# Swaps in an antibody Fv modelled against PTH_1707

## The starting design

The starting design is an antibody Fv modelled against a helix and the neighbouring strands and loops of its target, the UPF0102 protein PTH_1707 from Pelotomaculum thermopropionicum. All structures and effects on binding described here are computed predictions, with no laboratory measurement behind them.

Target sequence: MADARKLLGRMGEEAAARYLEKKGCRILSRNHCCRLGELDLVVSDGDVLVFVEVRARTGEEYGLAQESITGRKKSRLRLLAWQYLKEKGKTGSMCRFDVIAVLFDREGRVKRLEHFENAF

Starting Fv: VH: QVQLVQSGAEVKKPGSSVKVSCKASGGSSDYIDISWVRQAPGQGLEYLGWINTYNGDTKYNEKFKGRVTITADKSTSTAYMELSSLRSEDTAVYYCARDDVSYGNWSDFAYWGQGTMVTVSS VL: DVVMTQSPLSLPVTLGQPASISCRSSQSLLTSYGRTYLYWFQQRPGQSPRRLIYKVSNLDSGVPDRFSGSGSGTDFTLKISRVEAEDVGVYYCMQSTRHPFTFGQGTKLEIK

Computed backbone of the complex, before any changes:
């Protein structure tokens, strides 16, 4: 059960990374970890740094892939983003937070991918 | 399984436009990227651009700046490539190709259409 | 743009013998997240291209196992362990790590 959820998360991040790269974003970091937690993807979209939260779901759980992010998680992600900006010397950069929701079918194919820019 | 069927051959005059269609069938994914590639007689393959038929996202090879327009009709799973201001150098077979997306294991150009010959002559 | 250079451009081979085609890229094709979007296509005379190998070394369904792909970074190879008559055609490498997507010049495989 835990291994299956980790695999699903990795599949979702892989799909999201490729999607963003094909749109012309540059993938700067995947699974950036620090003491405060983990950033799923950090990309550049031109001059804008984009912090991307990836949500992966399977089967017929439509709607669940669109779950809102809690206020607590938003605050945590903003702290992680600030830490990243400091580490990279990019505190003056324009940034935004996006969500990518990936729905996989039972055969593990991407059935749907939704990109929510400026999600919070 | 997955099949891409393109519109028929065309003969065009310089300065005109051509619009080639590519209808995708088979498969179950709503998320479909269609790429366009051409091949001049006796020459290699040249990438033009891609479209996602679900959300309409596009990207173009800058070499064709302003002359190529890629569109889609998701209700019919059909992509279109229009090339304007045609020149004799645009004489080529035009192909569409579709990605495969499995287990987040995205791979490009998995399925190809039969090709559409476009001849530009005065 | 990433330049893809194939070698040789013409490859005459005796039936039953091995064949090897080199593809080099002007930039590394490795993404920051560990994937390499390098592909091999076969185009038989008068036909559309057919994908043989995806992401360096993965054999597509229905492709004979005498075909194999290898390489990393900027240097990649397609091998045919024993060439058959049906293998005649032009072989292309292609990268989609960076936009625009670019193809090699092609290698024409012929039977001696």
């Amino acid at each position: 059960m835990a291994d299956a959820r980790k695999l699903l998360g990795r599949m979702g991040e892989e799909a999201a990374a490729r999607y963003l790269e094909k749109k012309g974003c540059r993938i700067l970091s995947r699974n950036h970890c620090c003491r405060l937690g983990e950033l799923d993807l950090v990309v550049s979209d031109g001059d804008v740094l984009v912090f991307v939260e990836v949500r992966a779901r399977t089967g017929e759980e439509y709607g669940l892939a669109q779950e809102s992010i809690t206020g607590r998680k938003k605050s945590r992600l903003r702290l992680l983003a600030w830490q990243y900006l400091k580490e990279k010397g990019k505190t003056g950069s324009m940034c935004r937070f996006d969500v990518i929701a990936v729905l996989f079918d039972r055969e593990g194919r991407v059935k749907r991918l939704e990109h929510f820019e400026n999600a919070f | 399984q997955v099949q891409l069927v393109q519109s028929g051959a065309e003969v065009k005059k310089p300065g005109s436009s051509v619009k080639v269609s590519c209808k995708a069938s088979g498969g179950s994914s709503d998320y479909i990227d269609i790429s366009w590639v051409r091949q001049a007689p006796g020459q290699g393959l040249e990438y033009l651009g891609w479209i996602n038929t679900y959300n309409g996202d596009t990207k173009y090879n800058e070499k064709f700046k302003g002359r190529v327009t890629i569109t889609a009709d998701k209700s019919t799973s059909t992509a279109y490539m229009e090339l304007s201001s045609l020149r004799s150098e645009d004489t080529a077979v035009y192909y569409c190709a579709r990605d495969d997306v499995s287990y987040g294991n995205w791979s490009d150009f998995a399925y190809w259409g039969q090709g559409t010959m476009v001849t530009v002559s005065s | 743009d990433v330049v893809m250079t194939q070698s040789p451009l013409s490859l005459p081979v005796t039936l039953g013998q091995p064949a090897s085609i080199s593809c080099r890229s002007s930039q590394s094709l490795l993404t920051s997240y560990g994937r390499t979007y390098l592909y091999w296509f076969q185009q038989r005379p008068g036909q559309s291209p057919r994908r043989l190998i995806y992401k360096v070394s993965n054999l597509d369904s229905g492709v004979p196992d005498r075909f194999s792909g290898s390489g990393s970074g900027t240097d990649f190879t397609l091998k045919i362990s024993r060439v058959e008559a049906e293998d005649v055609g032009v072989y292309y490498c292609m990268q989609s790590t960076r936009h625009p997507f670019t193809f090699g010049q092609g290698t024409k495989l012929e039977i001696k």

Binder residues carry H: for the heavy chain or L: for the light chain, and residues without a prefix belong to the target. Numbering runs sequentially along each chain and follows no antibody scheme.

In the middle of the site, H:Trp106 lies against Arg18, Tyr19 and Lys22 of the target helix. Acidic binder residues surround it: H:Asp33 and H:Asp99 pair with Lys22, H:Asp108 with Arg18 and Lys22, and H:Asp57 with Lys23. CDR-L1 meets the helix at Glu14, Arg18 and Glu21 and extends to the strand bearing Ile27. The heavy-chain loops also follow the target from Glu107 to Glu114.

Each variant is built on the parent sequence, meaning the best design so far, and compared with it.

## Variant 1: L:p.Tyr33Lys

Summary for L:p.Tyr33Lys: a large predicted setback. In the parent sequence, this CDR-L1 tyrosine rests against target Ala17, Glu21, Ile27 and Arg30 and hydrogen-bonds to Glu21. With lysine, the model finds no reliable placement for the Fv. Lysine could in principle pair with Glu21, but it also brings positive charge toward Arg30 and the nonpolar Ile27, which may be the greater cost. The tyrosine stays.

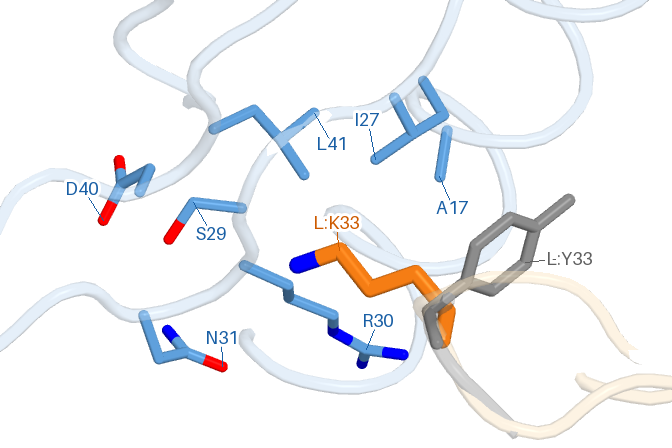
L:p.Tyr33Lys overlaid on the parent pose, with the old side chain in gray, the new one in orange, and target residues including Ala17, Ile27 and Arg30 in blue. Each close-up shows one of several predicted models, with close polar atoms joined by dashes; the text counts only contacts that most of the models share.

## Variant 2: H:p.Ser29Gly/L:p.Tyr37Lys

Due to H:p.Ser29Gly/L:p.Tyr37Lys, the predicted interaction is severely undermined. H:Ser29 in CDR-H1 normally hydrogen-bonds to the backbone of target Val110, and L:Tyr37 in CDR-L1 lies against Arg18. The variant yields no dependable complex. Glycine removes a hydroxyl and may loosen its loop, while lysine would put a positive charge beside an arginine. Either could be responsible, and both swaps are dropped.

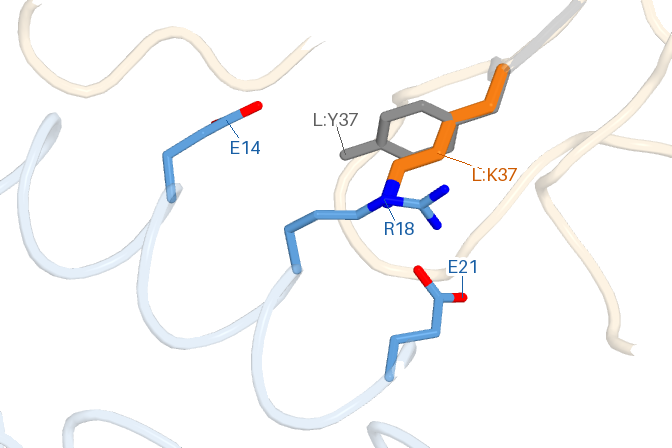
L:p.Tyr37Lys overlaid on the parent pose, with target Glu14, Arg18 and Glu21.

## Variant 3: L:p.Ser32Phe

L:p.Ser32Phe is strongly unfavorable for predicted binding. The CDR-L1 serine hydrogen-bonds to the backbone of target Ile27, and with phenylalanine the binding mode becomes uncertain. A phenyl ring cannot make that bond and is probably too bulky for such a close approach to the strand. The serine is retained.

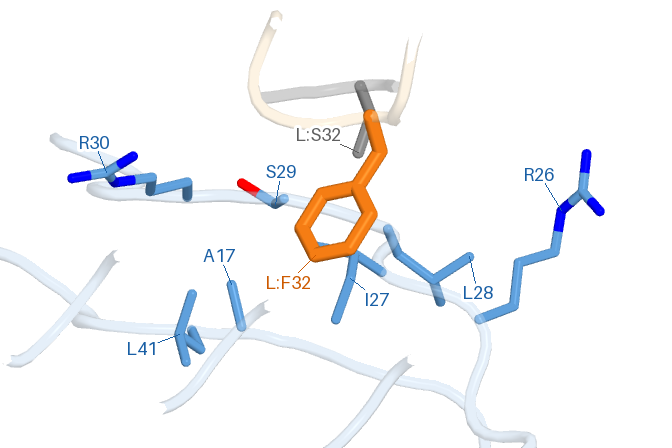
L:p.Ser32Phe overlaid on the parent pose, near target Arg26, Ile27 and Leu28.

## Variant 4: H:p.Lys59His

If H:p.Lys59His is introduced, the predicted verdict for binding is impairment. The CDR-H2 lysine only grazes target Lys22, Lys23 and Gly24, whereas histidine settles against Lys23. Elsewhere, H:Asp57 gains a hydrogen bond to Tyr19 and L:Phe101 meets Lys22, but H:Tyr54 loses its hydrogen bond to Glu114. These mixed changes do not clearly explain the decline. The swap is set aside.

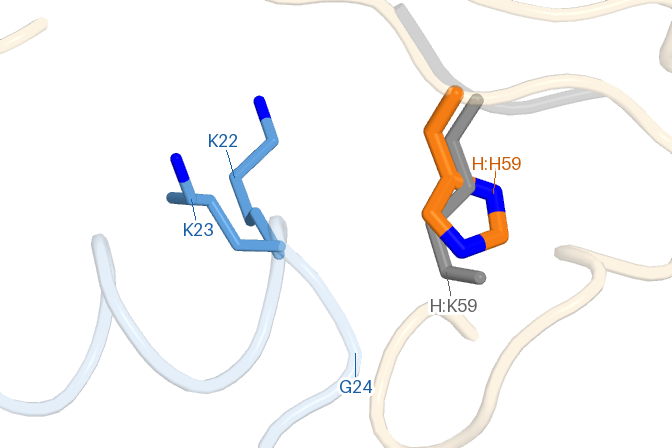
H:p.Lys59His with target Lys22, Lys23 and Gly24.

## Variant 5: H:p.Asp99Phe/H:p.Tyr103Pro

Summary for H:p.Asp99Phe/H:p.Tyr103Pro: a major setback in modelled binding. Both positions lie in CDR-H3. In the parent sequence, H:Asp99 forms a salt bridge with target Lys22. H:Tyr103 covers Met11, Glu107 and Gly108 and hydrogen-bonds to the backbone of Glu107 and, through its own backbone, to that of Gly108.

No trustworthy pose emerges for the variant. Phenylalanine removes the charge, and proline removes both an aromatic ring and a backbone NH, so either swap could account for the loss. Neither is kept.

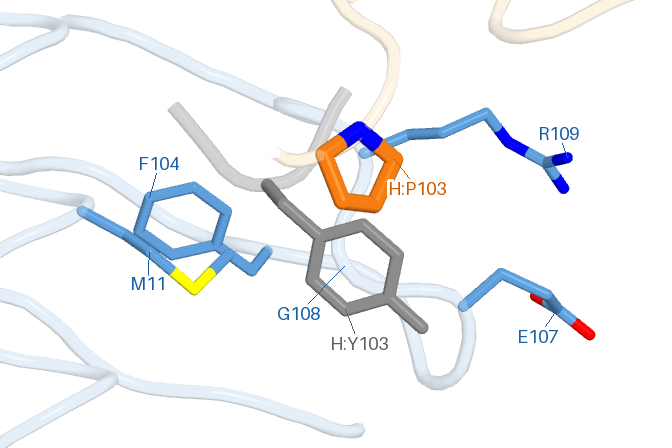
H:p.Tyr103Pro with target Met11, Phe104, Glu107, Gly108 and Arg109.

## Variant 6: L:p.Phe101Tyr

Due to L:p.Phe101Tyr, the predicted interaction is reinforced. The CDR-L3 phenylalanine just brushes target Lys22, and tyrosine makes similarly light contact with Arg18 and Lys22. A hydroxyl may suit these charged surroundings better than a bare ring edge, although no new bond appears to explain the gain. L:Tyr101 enters the parent sequence.

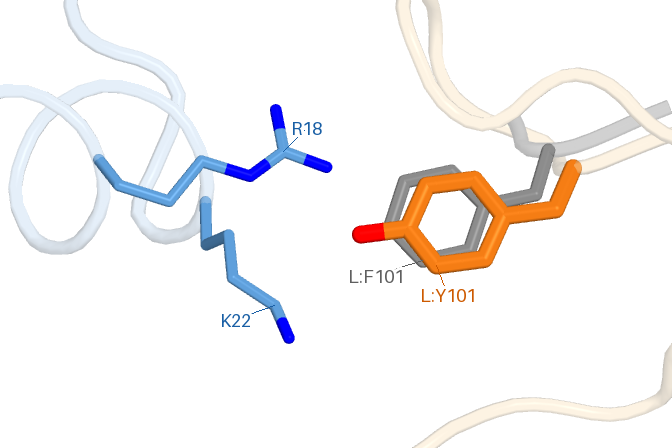
L:p.Phe101Tyr with target Arg18 and Lys22.

## Variant 7: H:p.Gly104Asp/L:p.Tyr33Arg

H:p.Gly104Asp/L:p.Tyr33Arg is highly unfavorable for computed binding. H:Gly104 in CDR-H3 skims target Met11, Glu14, Ala15, Phe104 and Gly108, while L:Tyr33 bonds to Glu21 and leans on Ile27 and Arg30. Neither replacement holds a consistent contact. The Fv shifts, separating H:Asp30 from its salt-bridge partner Arg112 and costing the H:Tyr54 bond to Glu114 and the H:Tyr103 packing against Glu107.

Aspartate may be crowded or repelled by Glu14, and arginine may be repelled by Arg30, but their effects cannot be separated. The parent sequence stands.

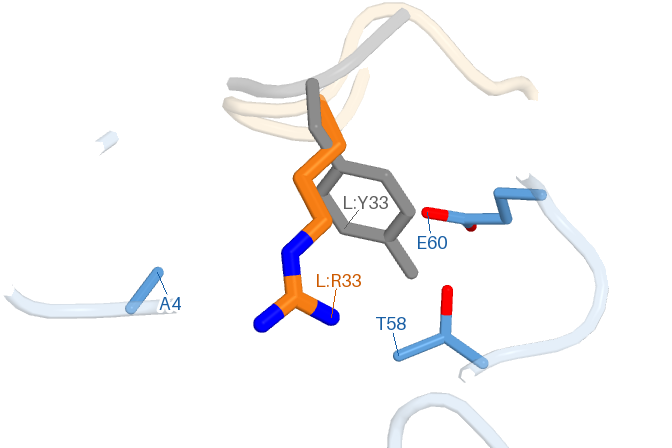
L:p.Tyr33Arg with the parent binder overlaid on the variant's pose, showing target Ala4, Thr58 and Glu60.

## Variant 8: H:p.Asp108Glu

If H:p.Asp108Glu is introduced, binding is expected to improve. This CDR-H3 position forms salt bridges with target Arg18 and Lys22 both before and after the swap. The gains lie elsewhere: L:Tyr101 now hydrogen-bonds to Lys22, H:Tyr54 hydrogen-bonds to Arg112, and H:Asp99 regains the salt bridge to Lys22 seen in the starting design.

Glutamate carries the same charge on a longer arm, which plausibly lets neighbouring side chains fit better around Lys22. H:Glu108 is carried forward alongside L:Tyr101.

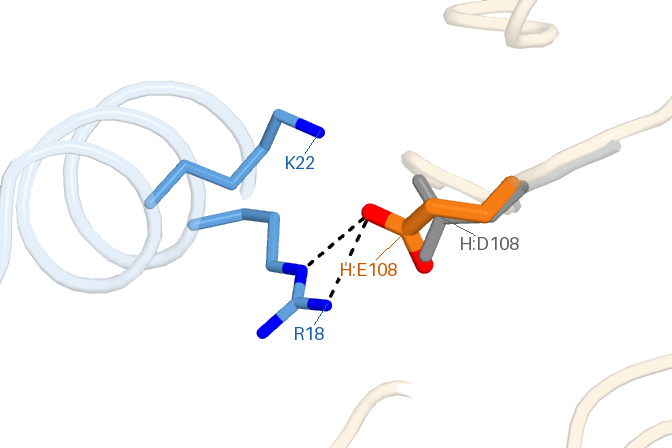
H:p.Asp108Glu with target Arg18 and Lys22.

## Variant 9: L:p.Ser96Trp

Summary for L:p.Ser96Trp: a severe predicted setback. The CDR-L3 serine holds target Arg18 through side-chain and backbone hydrogen bonds. With tryptophan, the model cannot settle on a complex. The hydroxyl is gone, and the large indole probably crowds an arginine already enclosed by L:Tyr37, H:Trp106 and H:Glu108. The swap is discarded.

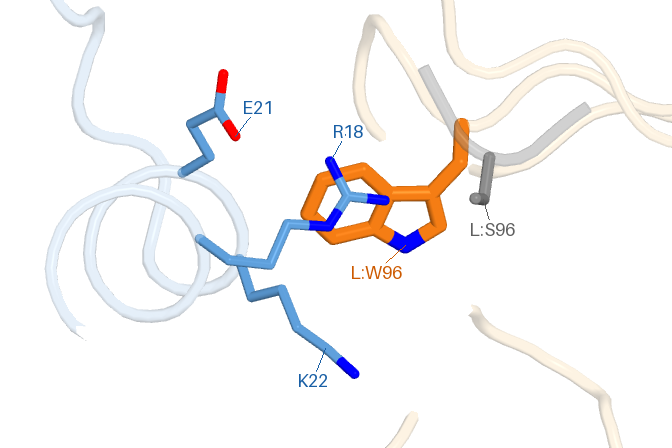
L:p.Ser96Trp with target Arg18, Glu21 and Lys22.

## Variant 10: L:p.Tyr33Arg/L:p.Ser96Gly

Due to L:p.Tyr33Arg/L:p.Ser96Gly, the modelled interaction is greatly weakened. In the current parent sequence, L:Tyr33 rests on target Ile27 and Arg30, and L:Ser96 bonds to Arg18. The variant's placement is too uncertain for its contacts to be read. Glycine lacks the serine hydroxyl, and arginine again brings positive charge toward Arg30. The result fits the earlier variants with a basic residue at L:33, though it isolates neither swap. Both are left behind.

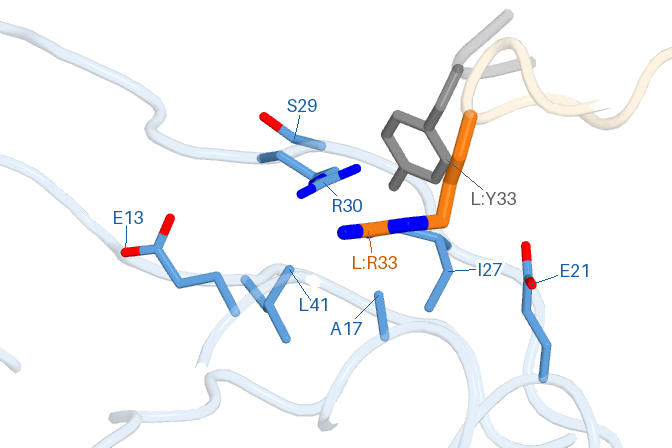
L:p.Tyr33Arg overlaid on the parent pose, near target Ala17, Glu21, Ile27 and Arg30.

## Variant 11: H:p.Asp57Lys

H:p.Asp57Lys is unfavorable for predicted binding. The CDR-H2 aspartate forms a salt bridge with target Lys23, whereas lysine merely lies alongside it. H:Gly104 gains a backbone hydrogen bond with Ala15, but H:Tyr31 loses its packing against Tyr19 and Leu113 and its backbone bond with Lys111. Turning an attractive charge pair into a repulsive one is the likely cause, with effects that seem to reach CDR-H1. The aspartate stays.

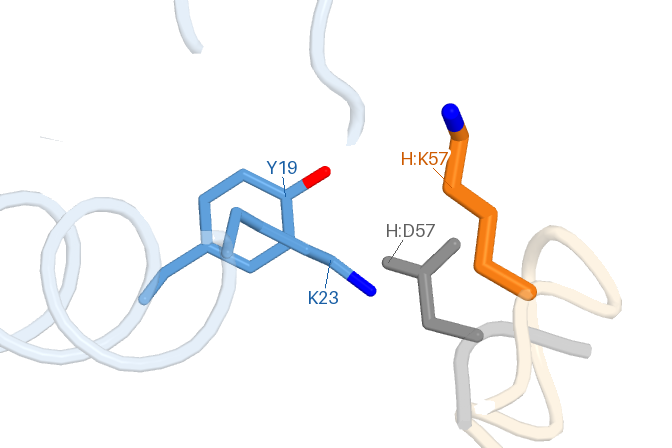
H:p.Asp57Lys with target Tyr19 and Lys23.

## Variant 12: H:p.Ser102Tyr

If H:p.Ser102Tyr is introduced, the computed verdict for binding is essentially no change. The CDR-H3 serine hardly reaches target Gly108 and Arg109. Tyrosine lies against Arg109, and H:Asp100 gains a salt bridge to the same residue. However, hydrogen bonds disappear between H:Tyr54 and Arg112 and between H:Tyr103 and the Glu107 backbone. The gains and losses appear to cancel, and the swap is not adopted.

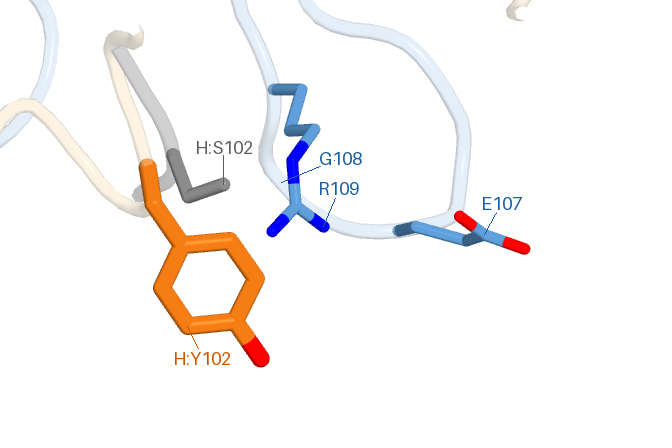
H:p.Ser102Tyr with target Glu107, Gly108 and Arg109.

## Variant 13: H:p.Trp106Tyr

Summary for H:p.Trp106Tyr: a large setback for predicted binding. The CDR-H3 tryptophan spans target Ala15, Arg18, Tyr19 and Lys22, while tyrosine keeps only the packing against Arg18. Hydrogen bonds from H:Tyr54 to Arg112 and from L:Tyr101 to Lys22 are also lost. Aromatic character alone seems insufficient here, probably because it takes the broader indole to cover successive turns of the helix. The tryptophan remains.

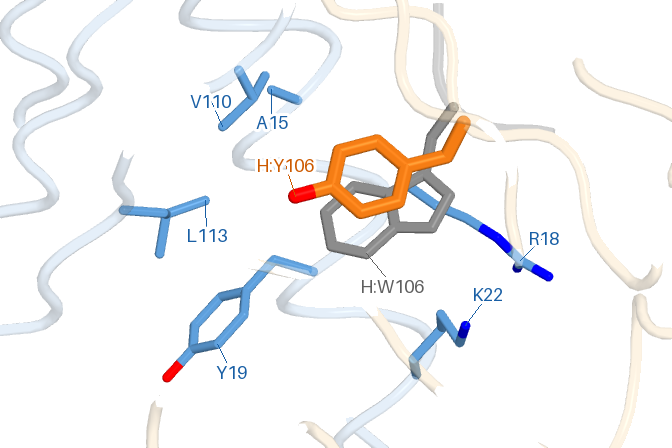
H:p.Trp106Tyr with target Ala15, Arg18, Tyr19, Lys22, Val110 and Leu113.

## Variant 14: L:p.Tyr37Asp

Due to L:p.Tyr37Asp, the predicted interaction is sharply undermined. In the parent sequence, this CDR-L1 tyrosine lies against target Arg18 and hydrogen-bonds to Glu21. Aspartate makes only glancing contact with Arg18, and hydrogen bonds from the L:Ser96 side chain to Arg18 and from H:Tyr54 to Arg112 are lost.

An acid beside an arginine looks attractive, but aspartate is probably too short, and Glu21 may repel it. Lysine here also fares poorly, though only in a double swap, which is consistent with a need for tyrosine's shape and reach. The parent sequence is unchanged.

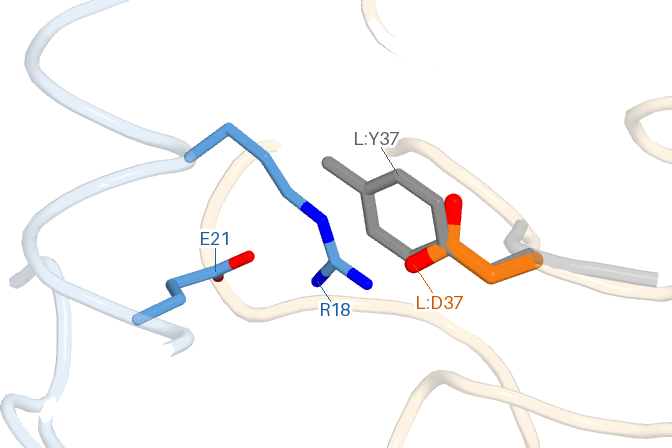
L:p.Tyr37Asp with target Arg18 and Glu21.

## Variant 15: H:p.Val101Thr/L:p.Tyr33Ser

H:p.Val101Thr/L:p.Tyr33Ser is favorable for predicted binding. In CDR-H3, H:Val101 touches target Val110 and shares a backbone-to-backbone hydrogen bond with it. The similarly shaped threonine keeps the packing and bonds to the Val110 backbone through its side chain. In CDR-L1, serine gives up the tyrosine's packing against Arg30, stays against Ile27 and hydrogen-bonds to Glu21.

Elsewhere, H:Tyr31 trades packing against Tyr19 for Arg112, H:Lys59 closes on Lys23, and H:Tyr54 loses its hydrogen bond to Arg112. Either swap may supply the gain, but in this setting a ring at L:33 appears dispensable. Both swaps are carried forward.

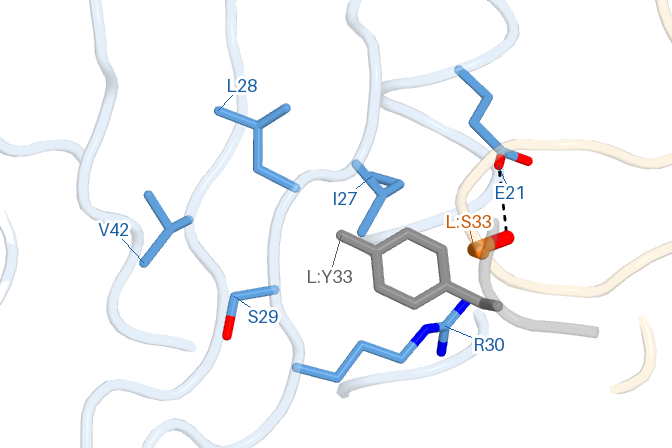
L:p.Tyr33Ser near target Glu21, Ile27 and Arg30.

## The resulting design

The best design overall is variant 15, which carries H:p.Val101Thr/H:p.Asp108Glu/L:p.Tyr33Ser/L:p.Phe101Tyr. Its predicted binding is far better than that of the starting design, and its interface is modelled with confidence.

Final Fv: VH: QVQLVQSGAEVKKPGSSVKVSCKASGGSSDYIDISWVRQAPGQGLEYLGWINTYNGDTKYNEKFKGRVTITADKSTSTAYMELSSLRSEDTAVYYCARDDTSYGNWSEFAYWGQGTMVTVSS VL: DVVMTQSPLSLPVTLGQPASISCRSSQSLLTSSGRTYLYWFQQRPGQSPRRLIYKVSNLDSGVPDRFSGSGSGTDFTLKISRVEAEDVGVYYCMQSTRHPYTFGQGTKLEIK

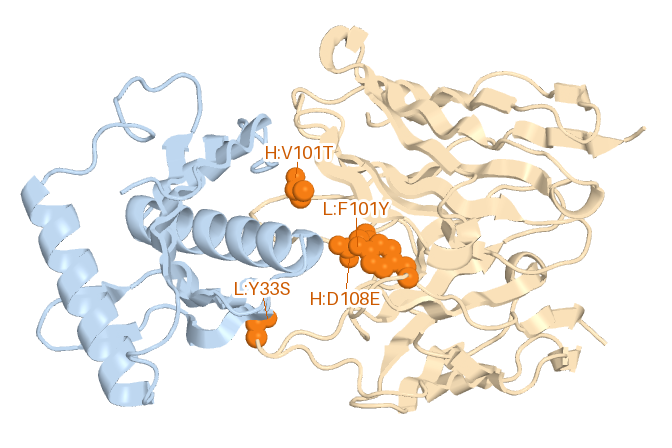
The whole final complex, with the target in pale blue, the binder in pale orange and the side chains that differ from the start as orange spheres.

## What this target wants from a binder

The predictions favor a binder that surrounds target Arg18 and Lys22 with acids and aromatic rings. Single swaps support tryptophan at H:106 to span the helix, glutamate over aspartate at H:108, tyrosine at L:37 and L:101, and a small serine at L:96. They also support an acid at H:57, facing Lys23. H:Asp33, H:Trp50 and H:Asp99 complete the modelled surroundings of Lys22, though none is tested alone.

On the flanks, the predictions favor small hydroxyl side chains: serine at L:32 for the Ile27 backbone and, tested only together, serine at L:33 for Glu21 with threonine at H:101 for Val110. H:Tyr31, H:Tyr54 and H:Tyr103 cover the stretch from Glu107 to Glu114, while extra contact with Arg109 brings no net predicted benefit.

The predictions argue against positive charge at L:33 or H:57, bulky rings at L:32 or L:96, a smaller ring at H:106, and a charged replacement for L:Tyr37. They mostly favor modest swaps that preserve the packing around the helix while adding a hydroxyl or a little reach.